Side-chain edits in a minibinder against a WhiB family regulator

The surface this binder covers is a patchwork of short helices and loops, with nonpolar side chains lying among charged ones. It belongs to a WhiB family transcriptional regulator from Corynebacterium. None of the binders here has been made or assayed, so all structures and binding effects are predictions.

Target sequence: MSAVMLTEVWQDRAKCLGRPVNDYDLAIGGWKDKRGRAAQLCQGCPVIAECAQDVLEMGVFGLVRAGIWFEGRAPIKQSKHPKTIRLRQLAEGADRG

Starting binder, 63 residues: SKEERRYMRIAKEAVKGHSALMVDIAFRLIVENKVKSEEEFKELLRKHGSSKLRRLREHVLNN

Predicted complex (target, then binder):
């Protein structure tokens, strides 16, 4: 069975599936506009809301998730941090649109 | 931290050619079990029966 038969977990529908992980580590790419690059990497992903909720629950280290670059640990315990606020908006926003 | 970077490196090596999301899932498991090498991670996955990890297990152990 090919890897494309991933059916039971929201991760199986992610745009980033099968792409090189280092494309999502923006510390190594020399990017001038990391915010824009992060957004581009996840543009059109069908599971953005699920991805954002997973980051809020479980964290992330040193990767782009849900269109957001996290150069270290995601600041998910800092409720007023702009990235944490954005994650919450994304996790909610799938229901609205 | 220095330990988190080391764990992330193990995750990247084990899940090479796969999505950042799979690396992140691997990273969580590596941190939880204090895995020290790619081979130790593969052995952990061989013993882990959870259907939640089926995709990760397939990708790591088959390639």
């Amino acid at each position: 069975m090919s890897a494309v038969m991933l059916t039971e977990v929201w991760q199986d529908r992610a745009k980033c599936l099968g792409r090189p992980v280092n494309d999502y580590d923006l510390a190594i790419g020399g990017w001038k506009d990391k915010r824009g690059r992060a957004a581009q990497l996840c543009q059109g992903c069908p599971v953005i809301a699920e991805c954002a909720q997973d980051v809020l629950e479980m964290g992330v280290f040193g990767l782009v998730r849900a269109g957001i670059w996290f150069e270290g640990r995601a600041p998910i315990k800092q409720s007023k941090h702009p990235k944490t606020i954005r994650l919450r908006q994304l996790a909610e926003g799938a229901d609205r649109g | 931290s220095k330990e988190e970077r080391r764990y992330m490196r193990i995750a990247k090596e084990a899940v090479k050619g796969h999505s950042a999301l799979m690396v992140d899932i691997a990273f969580r498991l590596i941190v939880e079990n204090k895995v020290k090498s790619e081979e130790e991670f593969k052995e952990l996955l061989r013993k882990h029966g959870s259907s939640k990890l089926r995709r990760l297990r397939e990708h790591v152990l088959n390639n």

Each mutant is built on the best design so far and compared with it, and only improvements carry forward.

We begin with R28F in binder helix 2, where the arginine pairs with target D54, rests on M58 and sits near the like charge of R65. The mutant likely ranks alongside the starting design. The ring lies against target G59 and V60, so new packing and less repulsion may offset the lost salt bridge.

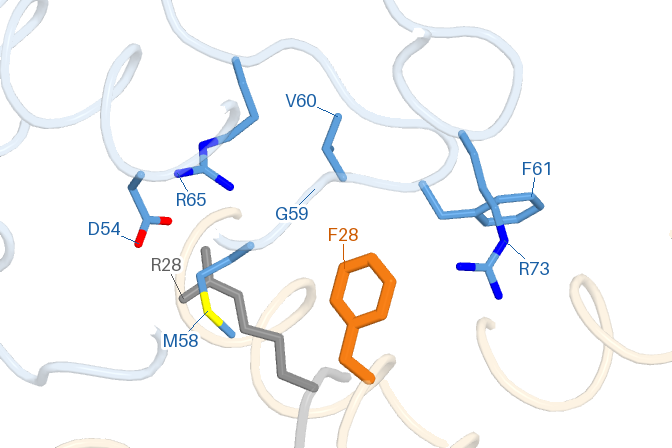
R28F near target D54, M58, G59 and V60, with the old side chain gray, the new one orange and target residues blue. The close-ups each come from a single predicted structure, whose polar contacts are dashed; the text follows the consensus of the predictions, so the two can differ.

R28Y replaces the same arginine, the partner of target D54, with tyrosine. In the model, the binder holds the target about as firmly. Tyrosine only grazes target M58, which suggests that this salt bridge contributes little overall.

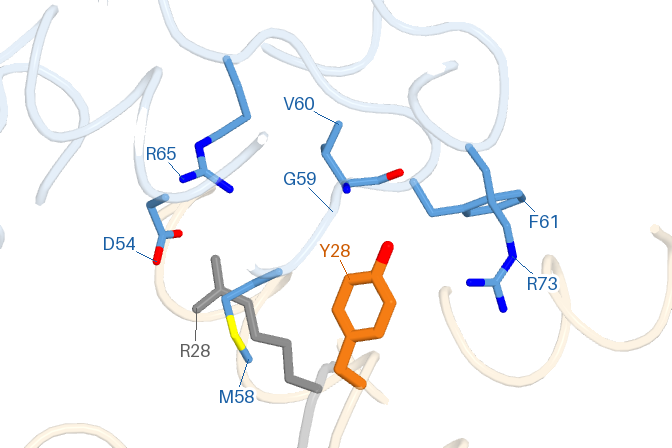
R28Y near target D54, M58 and R65.

M22E changes a helix 2 methionine that has no lasting target contact. It leaves the predicted hold much as it was. Glutamate finds no partner either, so the position appears peripheral.

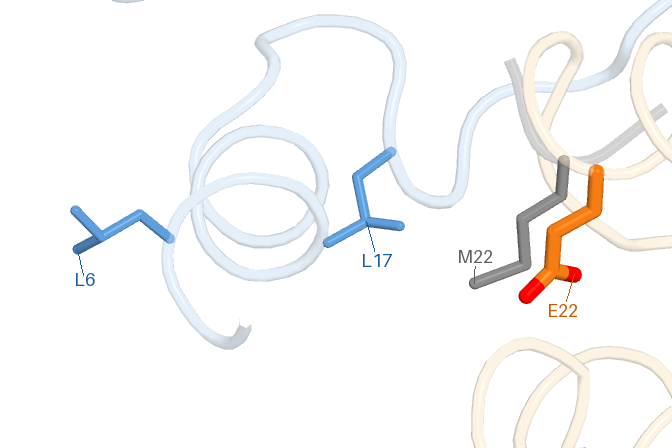
M22E with target L6 and L17.

H59M alters a helix 4 histidine, also without a steady partner. Introducing it roughly preserves the computed affinity, probably because methionine stays out of the interface too.

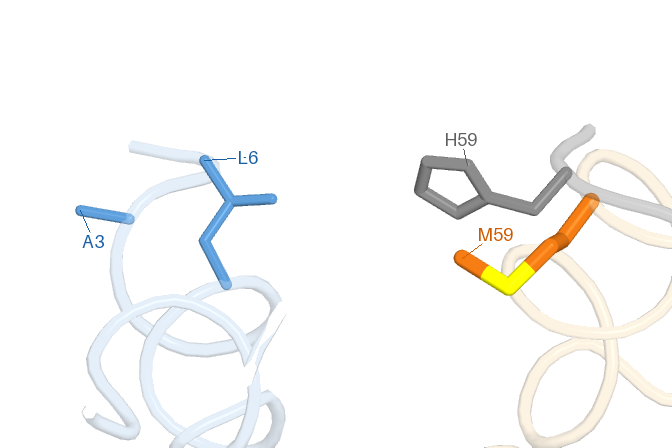
H59M with target A3 and L6.

The next mutant combines E4G and V23I. Binder E4, in helix 1, leans on target F61 and R73, while V23, in helix 2, meets target V21. Predicted binding is weaker, and the binder cannot be placed reliably. Glycine may destabilize the helix, or isoleucine may crowd its site, but their effects cannot be separated.

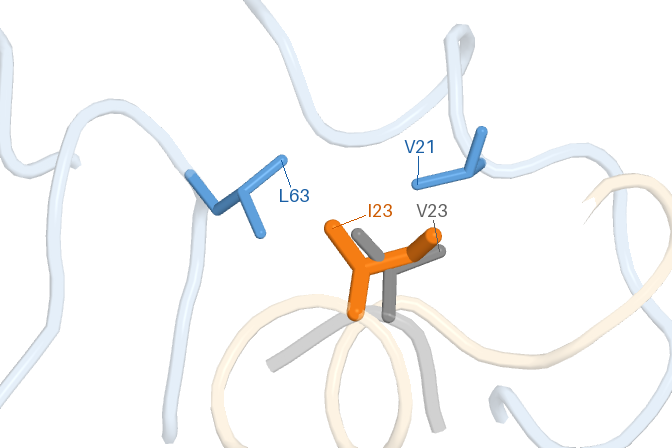
V23I with target V21 and L63.

L21I and I25R come together in helix 2. The leucine sits against target W10, Q11 and R65, and the isoleucine just brushes Q11. This mutant is expected to associate more readily and becomes the best design so far. The binder shifts, its I21 additionally reaches target C16, and its R25 takes over from R28 in pairing with target D54. Binder D24 also gains a hydrogen bond to the backbone of target F61. Better packing, a better placed charge or both could be responsible.

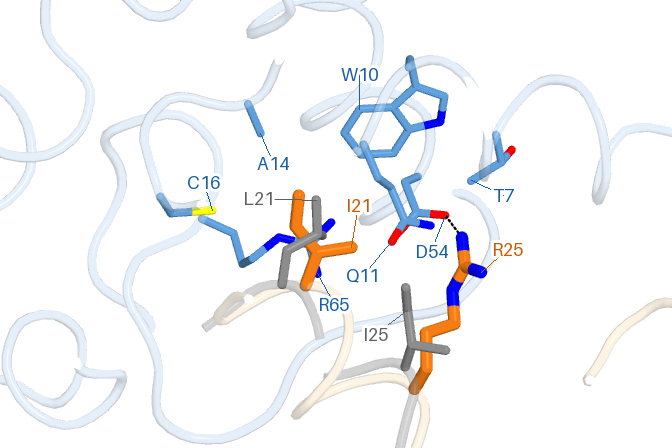
L21I and I25R among target W10, Q11, C16, D54 and R65.

D24R reverses the charge of that helix 2 aspartate, which touches target V60, bonds to the F61 backbone and pairs with R65. The mutant likely ranks below the best design so far, and no dependable arrangement emerges. Arginine would presumably repel target R65 and could not accept hydrogen bonds from the backbone.

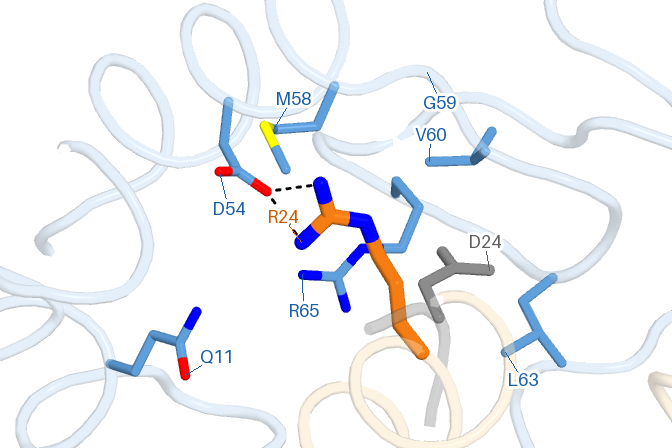
D24R near target D54, V60, L63 and R65.

G49R replaces a binder loop glycine that makes no stable target contact. The modelled binder holds the target more firmly, so the edit is kept. Arginine makes no stable contact either, and the interface does not explain the gain.

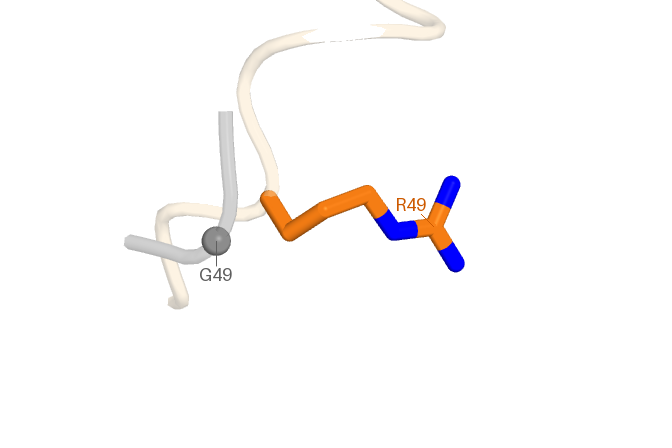
G49R, with no target residue near enough to draw.

I21Q puts a polar amide where isoleucine nestles among target W10, Q11, C16 and R65. It leaves the predicted hold looser. Glutamine keeps the other neighbors but loses target C16, suggesting that this pocket prefers a nonpolar occupant.

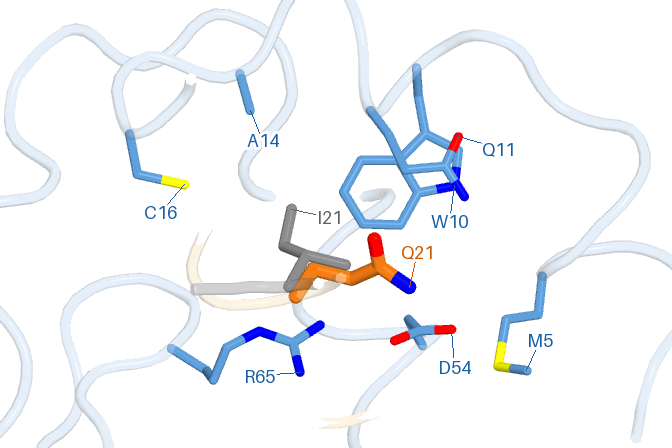
I21Q among target W10, Q11, C16 and R65.

R5D reverses a charge in helix 1, where the arginine now only skims target A27 and F61. Introducing it raises the computed affinity greatly, and it joins the best design so far. Aspartate has no steady partner here, but contacts change elsewhere. Binder E4 and M8 leave target F61, and binder M8, A20 and I21 gain target G62, C16 and C51, respectively. A more negative helix 1 may settle better near target R73.

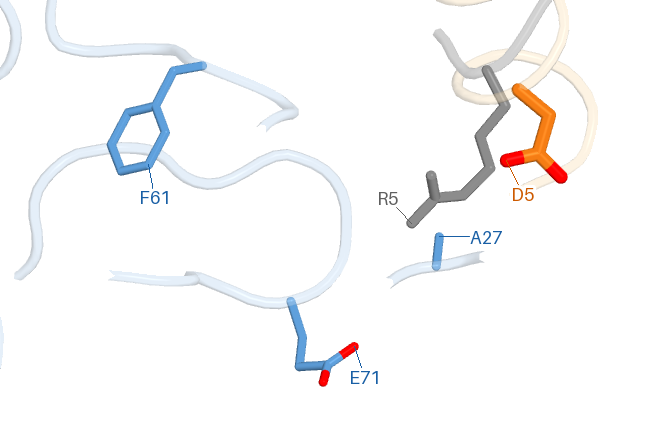
R5D with target A27, F61 and E71.

H18M and R28M are tried together. Binder H18, in the loop before helix 2, rests on target L17 and shares a backbone hydrogen bond with target G18. Binder R28 touches target M58 and bonds to its backbone. Predicted binding strength is far lower. Binder M18 makes only glancing contact with target L17 and G18, while binder M28 lies on target G59 and V60. The loosened loop is a plausible cause, though this pair alone cannot establish that.

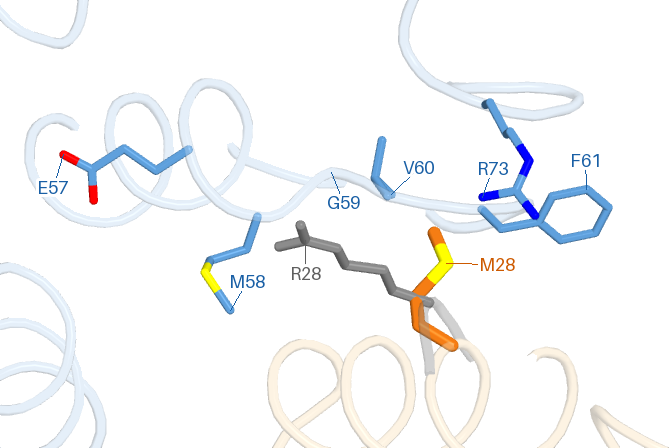
R28M near target M58, G59 and V60.

E3K reverses the charge of a helix 1 glutamate with no persistent target contact. The mutant is expected to associate far less readily. Lysine has no partner either, yet binder E4 and M8 return to target F61, and binder A20 loses target C16. This partly undoes the changes seen with R5D, hinting that charge on this helix acts at a distance.

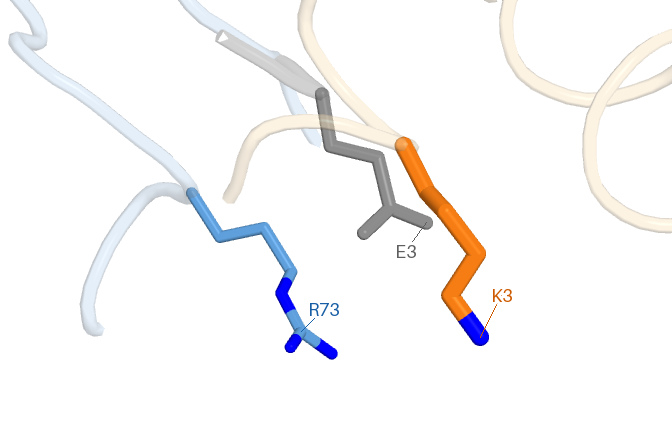
E3K with target R73.

R55V removes a helix 4 arginine that pairs with target D12 and both touches and hydrogen-bonds to target E8. The mutant likely ranks level with the best design so far, so arginine stays. Valine hardly reaches target E8. The lost polar contacts may be worth little because water competes for them.

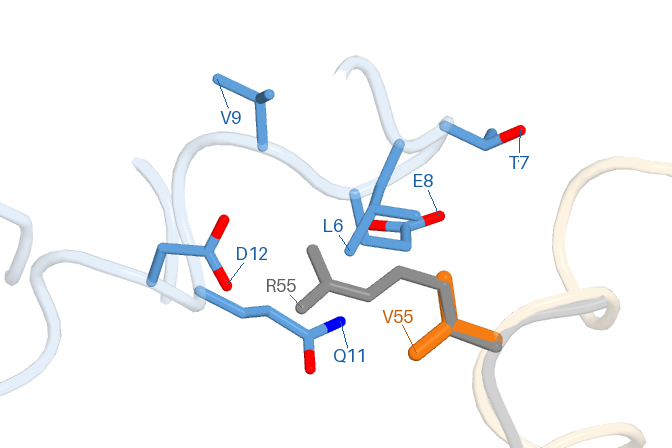
R55V near target E8 and D12.

S19D and R55T change a binder loop serine lying against target C16 and L17, along with the arginine that meets target E8 and D12. The modelled binder holds the target much less firmly. It shifts, and its T55 has no steady contact. Binder D19 keeps target L17 and gains a backbone hydrogen bond with target R19, but loses C16. Since valine is tolerated at 55, suspicion falls on the aspartate, although neither edit is tested alone.

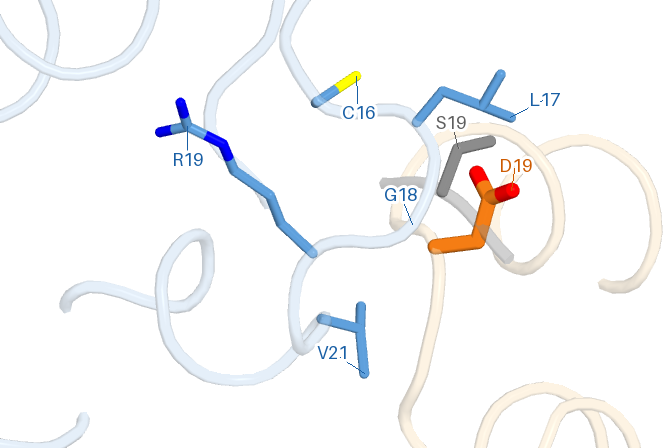
S19D beside target C16, L17 and R19.

I21F and F27I exchange side-chain types along helix 2. Binder I21 sits among target W10, Q11, C16, C51 and R65, and binder F27 covers target F61 and G62. The pair leaves the predicted hold far looser. Binder F21 gains target A14 but loses C51, binder I27 keeps only target F61, and binder D24 loses its hydrogen bond to the target L63 backbone. The ring may fit the pocket poorly, isoleucine may cover too little of the target loop, or both.

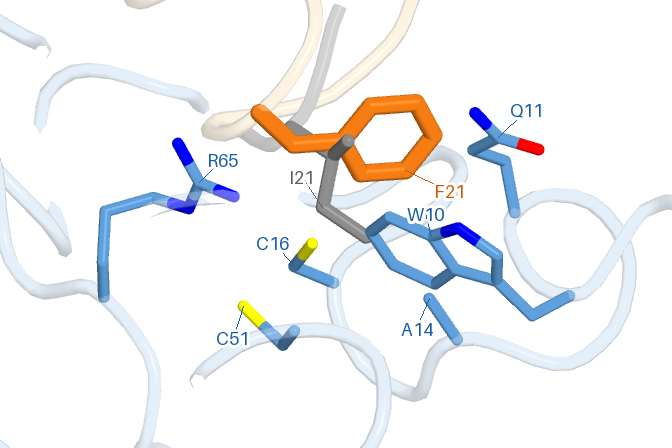
I21F among target W10, A14, C16 and C51.

H18M now comes alone, replacing the histidine that meets target L17 and G18. Introducing it lowers the computed affinity sharply. The binder shifts, the backbone hydrogen bond disappears, and methionine merely brushes target C16, G18 and R19. Histidine probably helps position the binder loop, and its removal could by itself account for the earlier loss with R28M.

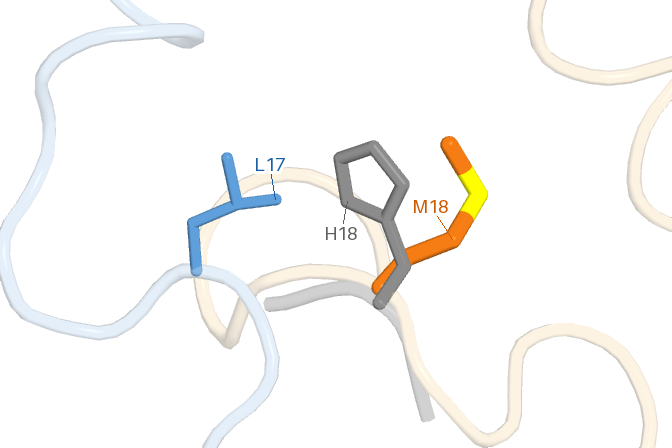
H18M beside target L17.

F27Y adds a hydroxyl to the helix 2 ring that covers target F61 and G62. Predicted binding strength is higher than for the best design so far, and the edit is kept. Tyrosine retains those contacts and also reaches target V60 and R73. It likely preserves the aromatic packing while offering a polar tip suited to a charged neighbor.

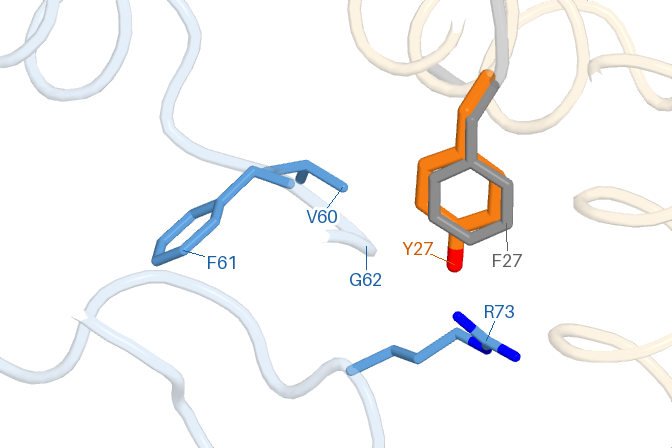
F27Y against target V60, F61, G62 and R73.

The best design overall carries R5D, L21I, I25R, F27Y and G49R. It is predicted to bind far better than the start, with a confidently modelled interface in which binder D5 now pairs with target R73.

Final sequence: SKEEDRYMRIAKEAVKGHSAIMVDRAYRLIVENKVKSEEEFKELLRKHRSSKLRRLREHVLNN

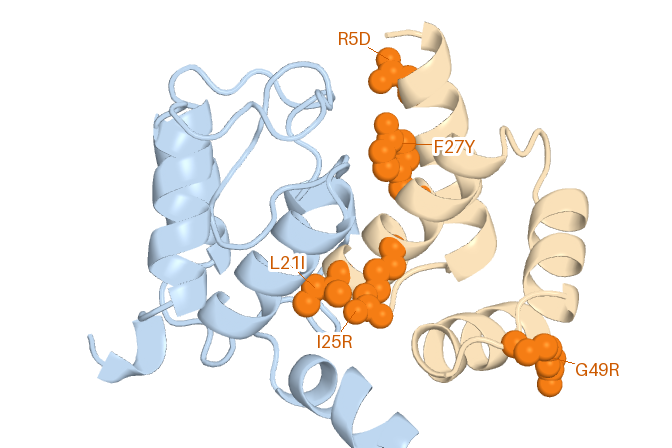
The final complex, with the target pale blue, the binder pale orange and side chains that differ from the start as orange spheres.

Against this target, the predictions favor an interface centered on binder helix 2. They favor isoleucine at 21 for the target pocket around W10, C16 and C51, and aspartate at 24 for target R65 and the nearby loop backbone. Tyrosine at 27 suits the target loop around F61, and arginine at 25 pairs with target D54, although its benefit is seen only together with L21I. Beyond that helix, they favor histidine at 18 and probably serine at 19 against target L17, acidic residues at 3 and 5, and, for unclear reasons, arginine at 49.

Binder positions 22, 28, 55 and 59 tolerate the single edits tried. The predictions argue against positive charge at 3 or 24, glutamine at 21 and methionine at 18, and against the pairs E4G with V23I, S19D with R55T, and I21F with F27I.